# Reading a nanobody's interface with a CENP-V/GFA domain

The target, a bacterial CENP-V/GFA domain-containing protein: MTNPSHEGGCLCGAIRYRAEADAVARTHCHCRSCRLAAGAPSLAWAVFPSAAFRFTRGEPTRYASSPGVTRTFCGRCGSTLTWQDDGEARTIDIASATLDAADAFAPTREIWVAEKLAWDALDPALPHYPGSSRDTQALNR

The starting binder, a nanobody: QVQLVESGGGLVQAEGSLRLSCLVSGDIFSYNSMGWYRQAPGKQREFVARINSDDETTYADSVRGRFTISKDNSKKTLYLQMGSLQPEDTAVYYCRLSAHGGYWGQGTQVTVSS

Computed backbone of the complex, before any changes:
């Protein structure tokens, strides 16, 4: 009865969602796929249990951005919304900047820094991972 | 760094068998979906088979019943056992491990002669 409830959505308001759990991970990703999907030097993610997540308004556009991966975005305004490994459907990543209280979802790690644009900066207080944070020890620790 | 290295490709006659291997360096192996994809000349890369962290498997319709995906967590190796091979199975076969940026091997050539 006391699960947190977090809401968010796209720029134009056509797509809204709700996550009724704490985020299980918060990352800041520099991989090329995330950069291109967002049109930005990086993309911050908050990871939630899929059972706690639902779209509450509208239907996002789905895109198979690489084999076995589904990204969603708003087809009207372009906002990137989610990333999911189709085979690991127990979690879903939400583009954390689209959450209404986005400041509460600060990343705890920098990931895919091997693909970071040279001019983009990293938070020196966070651990830096060349790829996924599950595959290597942090470079700066 | 994570690296995926495929092996086991080669030339085989139709109705033959091959076993592909993909050795994964790093600790990521047991926690992510892994799969095999293939690309024939002039075609888009296509899905072949996937195994997830709970050992659930999925196959493309064109290979179901002929191919078997498996993994050995202790050897950090993904396998594709390919049976009843046909000339249309000729392709470069790629190992993949799912993540935001994704990891791909360099591929191994499989050629099936008639």
């Amino acid at each position: 009865m006391t699960n947190p409830s977090h809401e968010g959505g796209c720029l134009c308001g056509a797509i809204r969602y709700r996550a009724e759990a704490d985020a299980v991970a918060r990352t800041h990703c520099h991989c090329r796929s995330c950069r291109l999907a967002a049109g930005a030097p990086s993309l911050a993610w908050a990871v939630f249990p899929s059972a706690a997540f639902r779209f509450t308004r509208g239907e996002p556009t789905r895109y198979a951005s690489s084999p076995g991966v589904t990204r969603t975005f708003c087809g009207r305004c372009g906002s990137t919304l989610t990333w999911q490994d189709d085979g690991e459907a127990r979690t879903i990543d939400i583009a954390s900047a689209t959450l209404d209280a986005a400041d509460a979802f600060a990343p705890t790690r920098e990931i895919w820094v091997a693909e970071k644009l040279a001019w983009d900066a990293l938070d020196p207080a966070l651990p830096h991972y060349p790829g996924s944070s599950r595959d290597t020890q942090a470079l700066n620790r | 760094q994570v690296q995926l290295v495929e092996s086991g490709g080669g030339l085989v006659q139709a109705e033959g068998s091959l076993r592909l291997s993909c050795l994964v360096s790093g600790d990521i192996f047991s926690y992510n979906s892994m799969g095999w994809y293939r690309q024939a000349p002039g075609k888009q890369r296509e899905f072949v088979a996937r195994i997830n962290s709970d050992d659930e498997t999925t196959y493309a319709d064109s290979v179901r019943g002929r191919f078997t995906i498996s993994k050995d967590n202790s050897k950090k190796t993904l396998y594709l056992q390919m049976g009843s091979l046909q000339p249309e199975d000729t392709a470069v076969y790629y190992c993949r491990l799912s993540a935001h940026g994704g990891y791909w091997g360099q591929g191994t050539q499989v050629t099936v002669s008639s």

The site spans a patch of target cysteines and tryptophans, loops around Pro67 and Glu88, and the stretch from Pro130 onward. The binder meets it with all three CDR loops and some framework. Numbering runs sequentially along each chain, without an antibody scheme.

Every structure and binding effect here is computed, not measured. Each step mutates the incumbent, the best binder so far, and is compared with it.

## CDR3 and the flanking CDR1 loop

How would D27K, N32D, S33Q and H100F change the interaction with the target?

Result: They are predicted to weaken it greatly. Binder His100 starts against target Cys29, Cys34, Trp45, Trp83 and Asp93, hydrogen-bonding to the last. Phenylalanine cannot make that bond, but the variant has no reliable pose, and any of the mutations could be responsible.

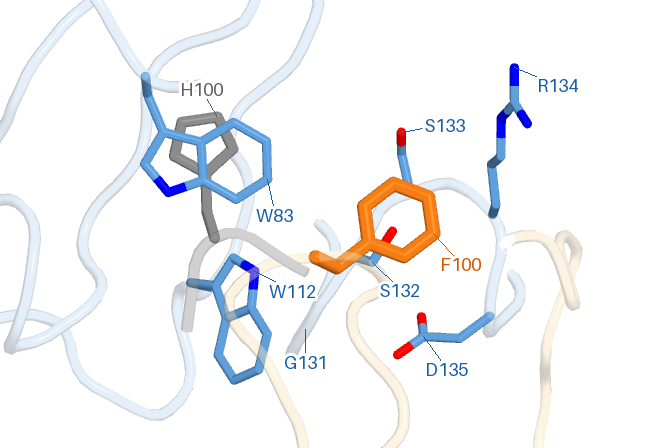
H100F overlaid on the earlier pose near target Trp83 and Trp112, with the old side chain gray, the new orange and target residues blue. In every panel, a dashed line is a polar contact in that particular model; the discussion ignores those that don't recur across predictions.

Would the I28V, T58N, G101S and G102R variant bind less well than the incumbent?

Result: Yes, far less well, by prediction, and its placement is uncertain. Both CDR3 glycines graze target Trp112, so added side chains might crowd it. Valine also shortens CDR1's reach toward target Asp135.

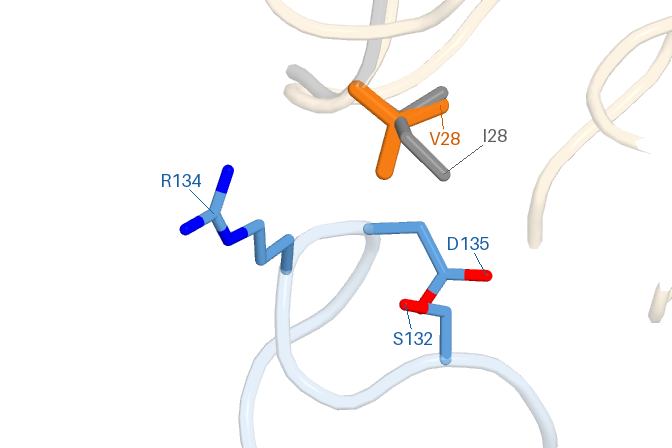
I28V overlaid on the earlier pose, beside target Ser132, Arg134 and Asp135.

Is it true that G26T, R96K, S98D and G101P would leave binding unaffected?

Result: No, predicted binding drops, with no dependable pose. Binder Arg96 hydrogen-bonds to target Ser66 and the Pro67 backbone, which lysine may bridge poorly. The new aspartate could also repel target Asp85.

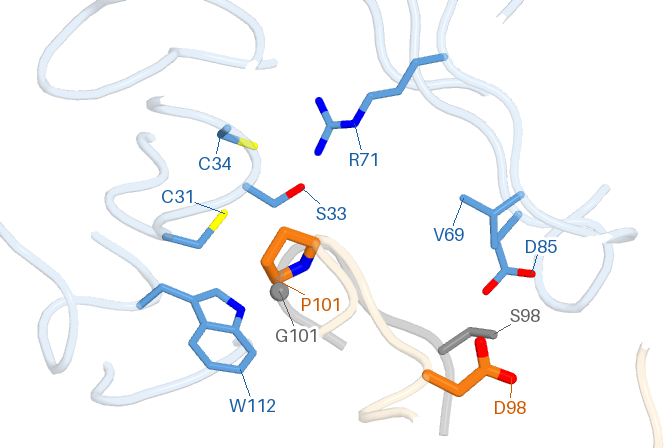
G101P and S98D near target Cys31, Asp85 and Trp112.

What would S98A alone do to the interaction?

Result: It likely wouldn't change predicted binding, so the incumbent stays. Alanine rests against target Asp85, which serine only brushes, while binder His100 loses its packing on target Asp93. These shifts may cancel.

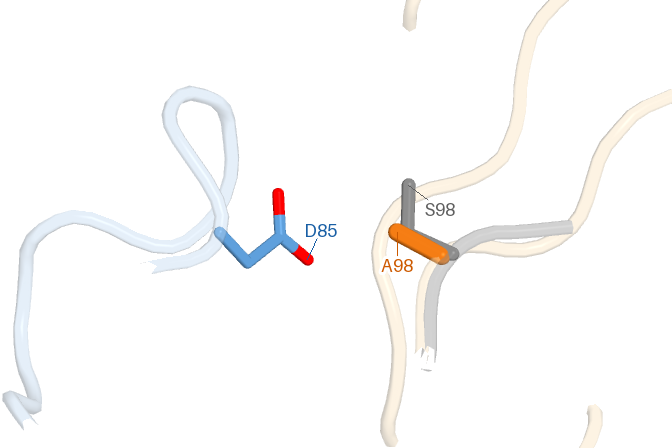
S98A beside target Asp85.

Would the D27E, I28L, S33Y and R96Y variant bind less well?

Result: Yes, it is expected to, and it cannot be placed reliably. Tyrosine may be too bulky at binder position 33, whose backbone bonds to target Glu88, or unable to replace binder Arg96's hydrogen bonds.

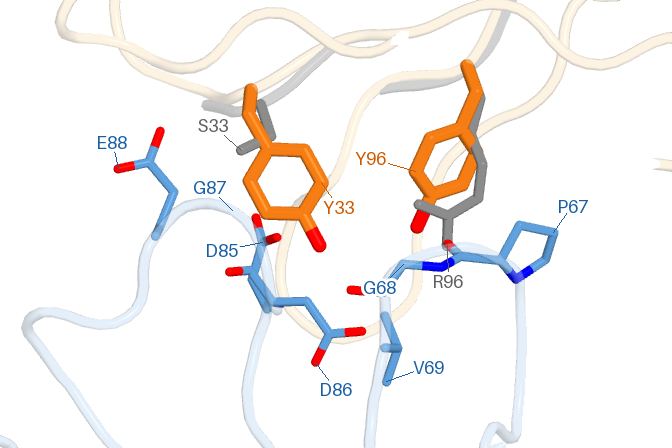
S33Y and R96Y overlaid on the earlier pose, near target Pro67 and Glu88.

Would H100G leave binding unaffected?

Result: No, computed binding falls sharply and the pose becomes uncertain. This lone mutation removes the ring lying among the target's cysteines and tryptophans, along with its bond to Asp93. The histidine appears to be an anchor.

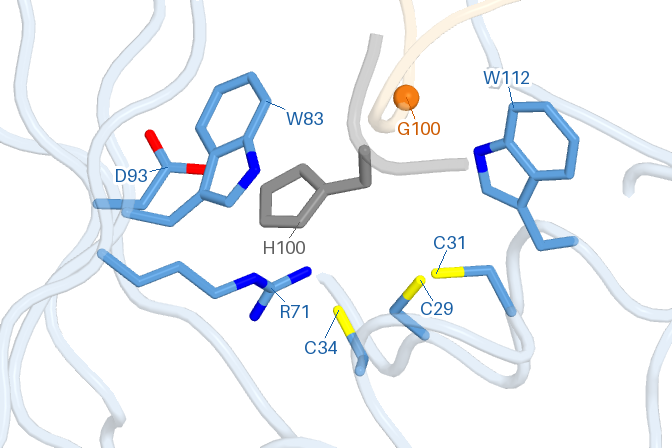
H100G overlaid on the earlier pose, among target Cys29, Cys34, Trp83 and Asp93.

How would I28F, H100R, G101R and Y103F change the interaction?

Result: They would weaken it greatly in the model, leaving no convincing pose. Arginine could complement target Asp93 in charge, but is much longer than histidine. Y103F also removes the hydroxyl available to bond with target Ser132's backbone.

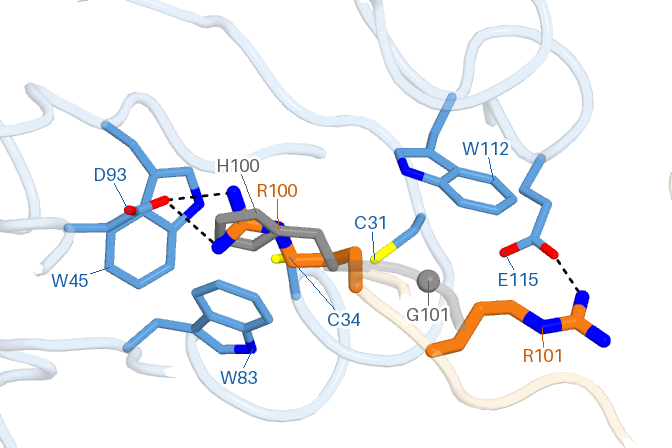
H100R and G101R near target Trp45, Asp93 and Trp112.

Would the Y31R, S98D, G101A and G102E variant bind less well?

Result: Yes, predicted binding is weaker, and the arrangement is unresolved. The original residues touch the target only lightly, but like charges might now meet: binder Arg31 near target Arg134, and binder Asp98 near target Asp85.

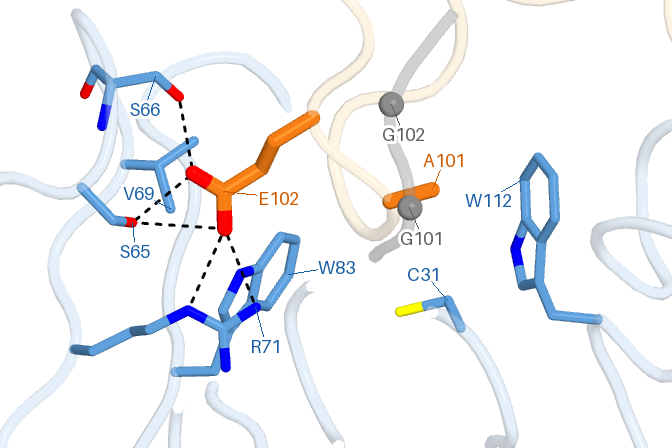
G102E and G101A near target Cys31, Ser66 and Trp112.

## The rim around target Trp112 and Ser132

Is it true that G102N would leave binding unaffected?

Result: No, predicted binding rises, and this becomes the incumbent. Glycine merely skims target Trp112, whereas asparagine hydrogen-bonds to target Ser33. A compact, neutral amide seems to suit this polar edge. The variants carrying arginine or glutamate here had other mutations, so they offer no clean comparison.

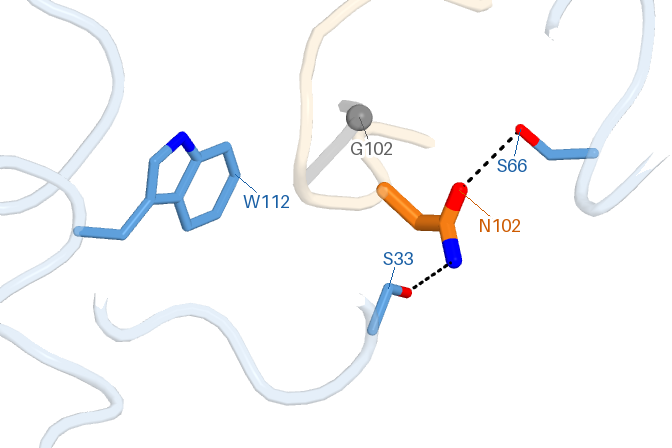
G102N with target Ser33, Ser66 and Trp112.

How would F29H, N32Y, N52K and G101W change the interaction?

Result: A large weakening is predicted, without a trustworthy pose. N52K removes the CDR2 amide that bonds to target Gly87's backbone, while tryptophan adds considerable bulk beside the binder's His100. Neither effect is isolated.

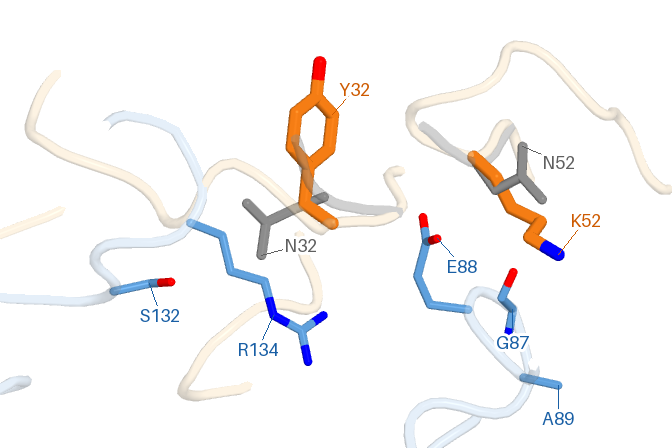
N52K and N32Y overlaid on the earlier pose, near target Gly87, Glu88 and Ser132.

Would the G26R, I28L, N32F and Y103F variant bind less well?

Result: Yes, much less well in the calculation, which settles on no clear pose. Binder Ile28 and Tyr103 both contact target Ser132, and Asn32 grazes target Glu88. Trading polar groups for hydrophobic ones might suit this surface poorly.

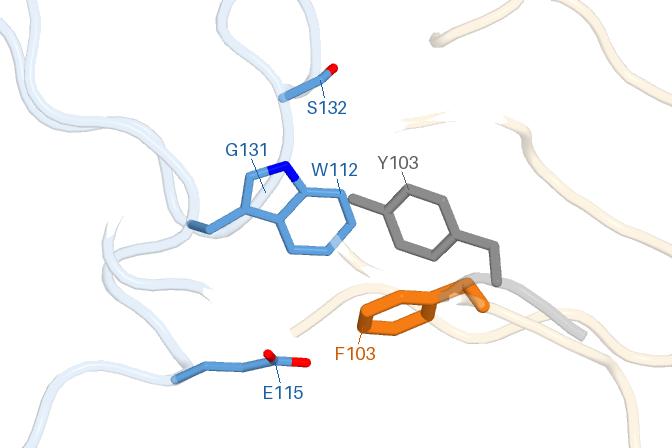
Y103F near target Trp112, Glu115 and Ser132.

Would I28V, D54T, S98A and Y103H leave binding unaffected?

Result: No, modelled binding rises, and all four are carried forward. Binder His103 keeps a ring against target Trp112 but loses tyrosine's bond to Ser132. Binder Val28 retains target Ser132 and releases Asp135, Thr54 replaces a salt bridge to target Arg90 with a hydrogen bond, and Ala98 only brushes target Asp85. Binder Ser33 also loses a hydrogen bond to target Glu88.

These contacts do not explain the gain. Still, I28V, earlier part of a losing set, can evidently belong to a winning one.

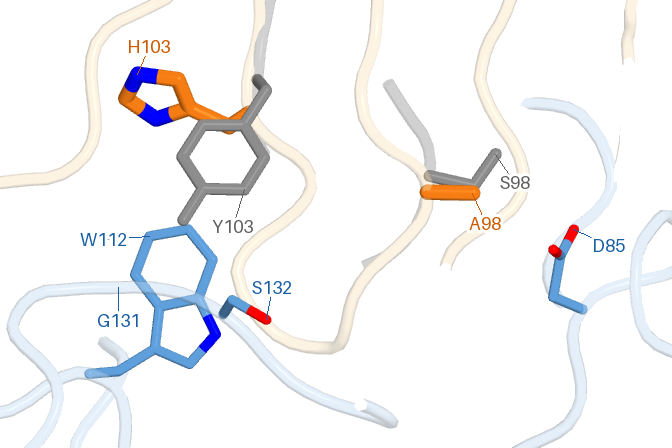
Y103H and S98A with target Asp85, Trp112 and Ser132.

## CDR2, the central patch and the outer loops

How would D27K, T54N, E56N and R96S change the interaction?

Result: They are predicted to weaken it greatly. In CDR2, Thr54's hydrogen bond and Glu56's salt bridge to target Arg90 both disappear. Binder Ser96 still touches target Pro67, but lacks arginine's hydrogen bonds, and Lys27 only grazes target Asp135. New bonds from binder Ser33 and Tyr37 apparently cannot compensate.

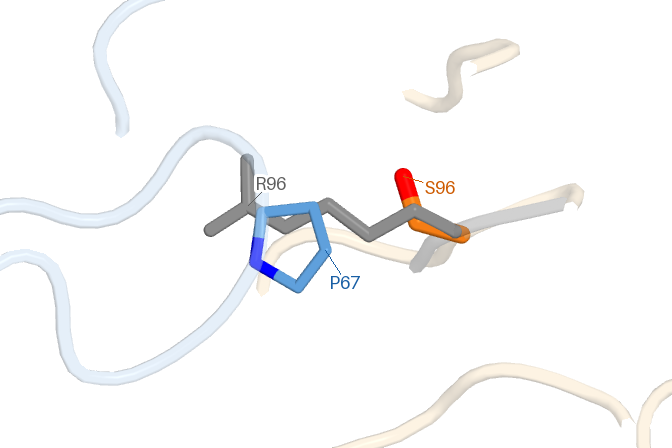
R96S beside target Pro67, with the old binder overlaid on the new pose.

Would the H100W variant bind less well than the incumbent?

Result: Yes, far less well by prediction, with no credible pose. The incumbent's histidine hydrogen-bonds to target Trp45 and Asp93. Since glycine also fares badly alone, the patch probably needs a particular size and bonding geometry, which the larger indole cannot match.

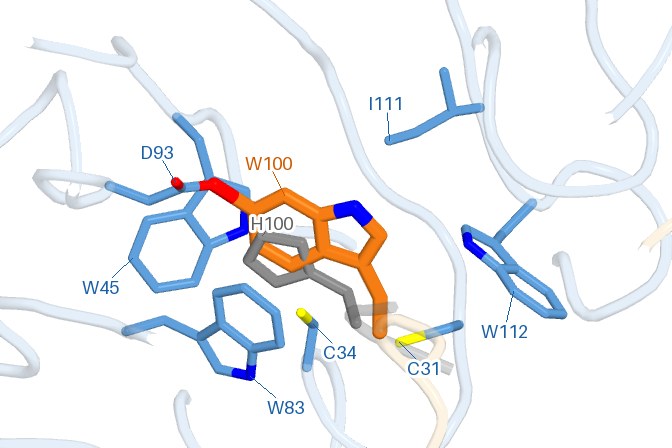
H100W among target Cys34, Trp45, Trp83 and Asp93.

Is it true that N32S, S33G, R50Y and N52L would leave binding unaffected?

Result: No, expected binding drops steeply and the placement is doubtful. Binder Ser33, Arg50 and Asn52 all meet target Gly87. Leucine cannot reproduce asparagine's bond to that backbone, and glycine may loosen CDR1.

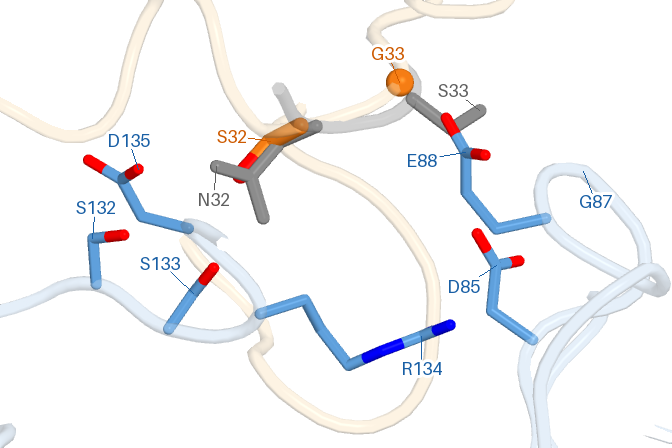
N32S and S33G overlaid on the earlier pose, near target Gly87, Glu88 and Ser132.

What would G26E and F29I do to the interaction?

Result: They are predicted to strengthen it, giving a new incumbent. Neither original CDR1 residue holds a steady contact. Binder Glu26 now lies against target Pro130, and Thr54 gains packing on target Asn140. Binder Ile29 stays out of contact but might reshape the loop, so the credit belongs to the pair.

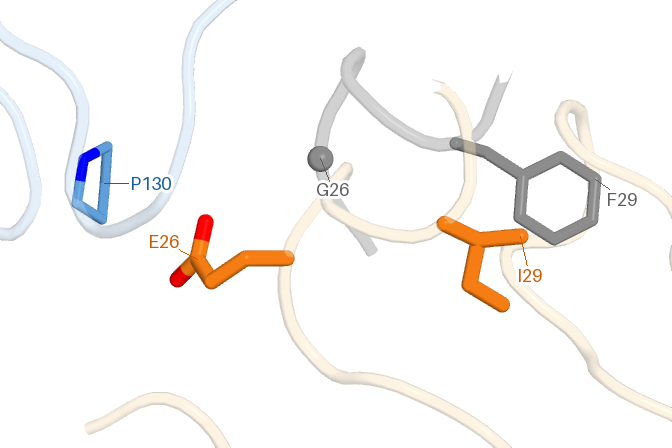
G26E and F29I, with target Pro130.

Would the S53K, L97Y, A99P and H100K variant bind less well?

Result: Yes, a large loss is computed, and no firm pose emerges. The set replaces the anchoring histidine, changes binder Leu97 and Ala99 against target Trp112, and removes binder Ser53's hydroxyl beside target Glu88.

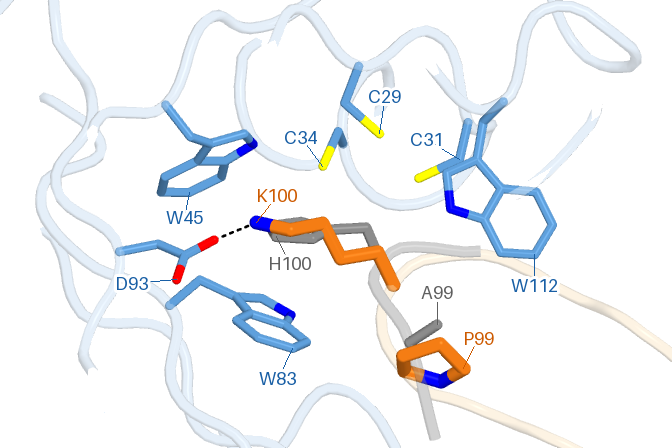
H100K and A99P near target Cys34, Asp93 and Trp112.

Would Y31E, S53Q, L97I and H103I leave binding unaffected?

Result: No, predicted binding falls sharply. Binder Tyr31 lies along target Ser133, Arg134 and Gln137, hydrogen-bonding to the arginine; glutamate keeps only packing on Arg134. Binder Gln53 loses the hydrogen bonds to target Glu88, Ile97 leaves target Trp112, and Ile103 lacks the bond histidine now makes to target Glu115. New bonds from binder Asn102 seem insufficient to offset this.

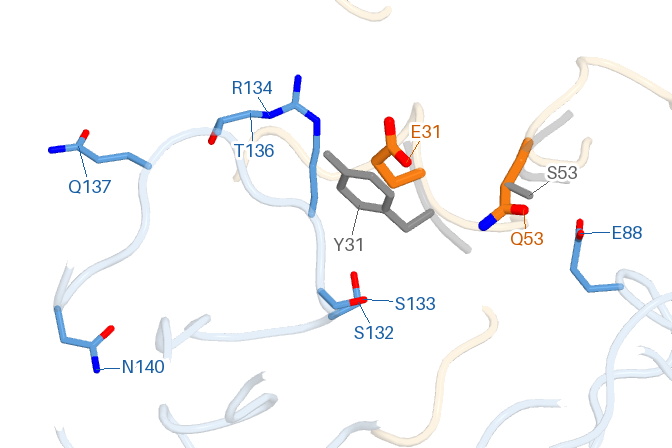
Y31E and S53Q near target Glu88, Arg134 and Gln137.

## The whole interface

The best design carries G26E, I28V, F29I, D54T, S98A, G102N and Y103H. It is predicted to bind far better than the start, with moderate confidence in its interface.

Its sequence: QVQLVESGGGLVQAEGSLRLSCLVSEDVISYNSMGWYRQAPGKQREFVARINSTDETTYADSVRGRFTISKDNSKKTLYLQMGSLQPEDTAVYYCRLAAHGNHWGQGTQVTVSS

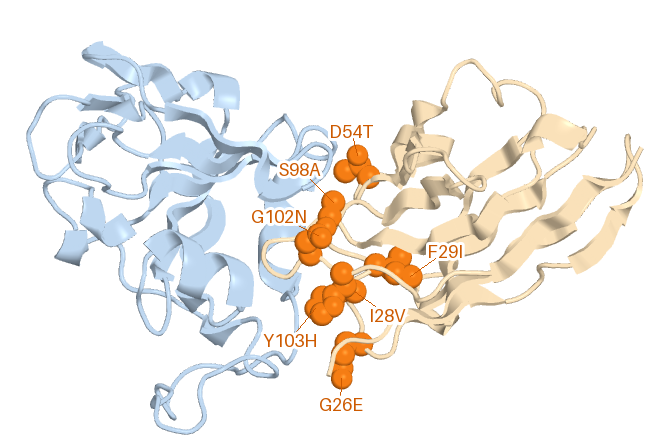
The final complex, with the target pale blue, the binder pale orange and side chains changed from the start as orange spheres.

The predictions favor keeping binder His100 in the target's cysteine and tryptophan patch, bonded to Asp93; both removing and enlarging its ring are costly. They also favor a compact amide at binder position 102, although its contact shifts from target Ser33 to packing on Ser66.

The remaining preferences rest on contacts and grouped mutations. The modelled interface uses binder Arg96 at target Ser66 and Pro67, small polar residues at binder positions 33, 52 and 53 along target Gly87 and Glu88, and binder Thr54 and Glu56 at target Arg90. Binder Leu97, Ala99 and His103 cover target Trp112, while Glu26, Val28 and Tyr31 follow the stretch from target Pro130 to Gln137.

The predictions lean against replacing binder Gly101, placing an acid at binder position 98, or giving up several of these hydrogen bonds at once.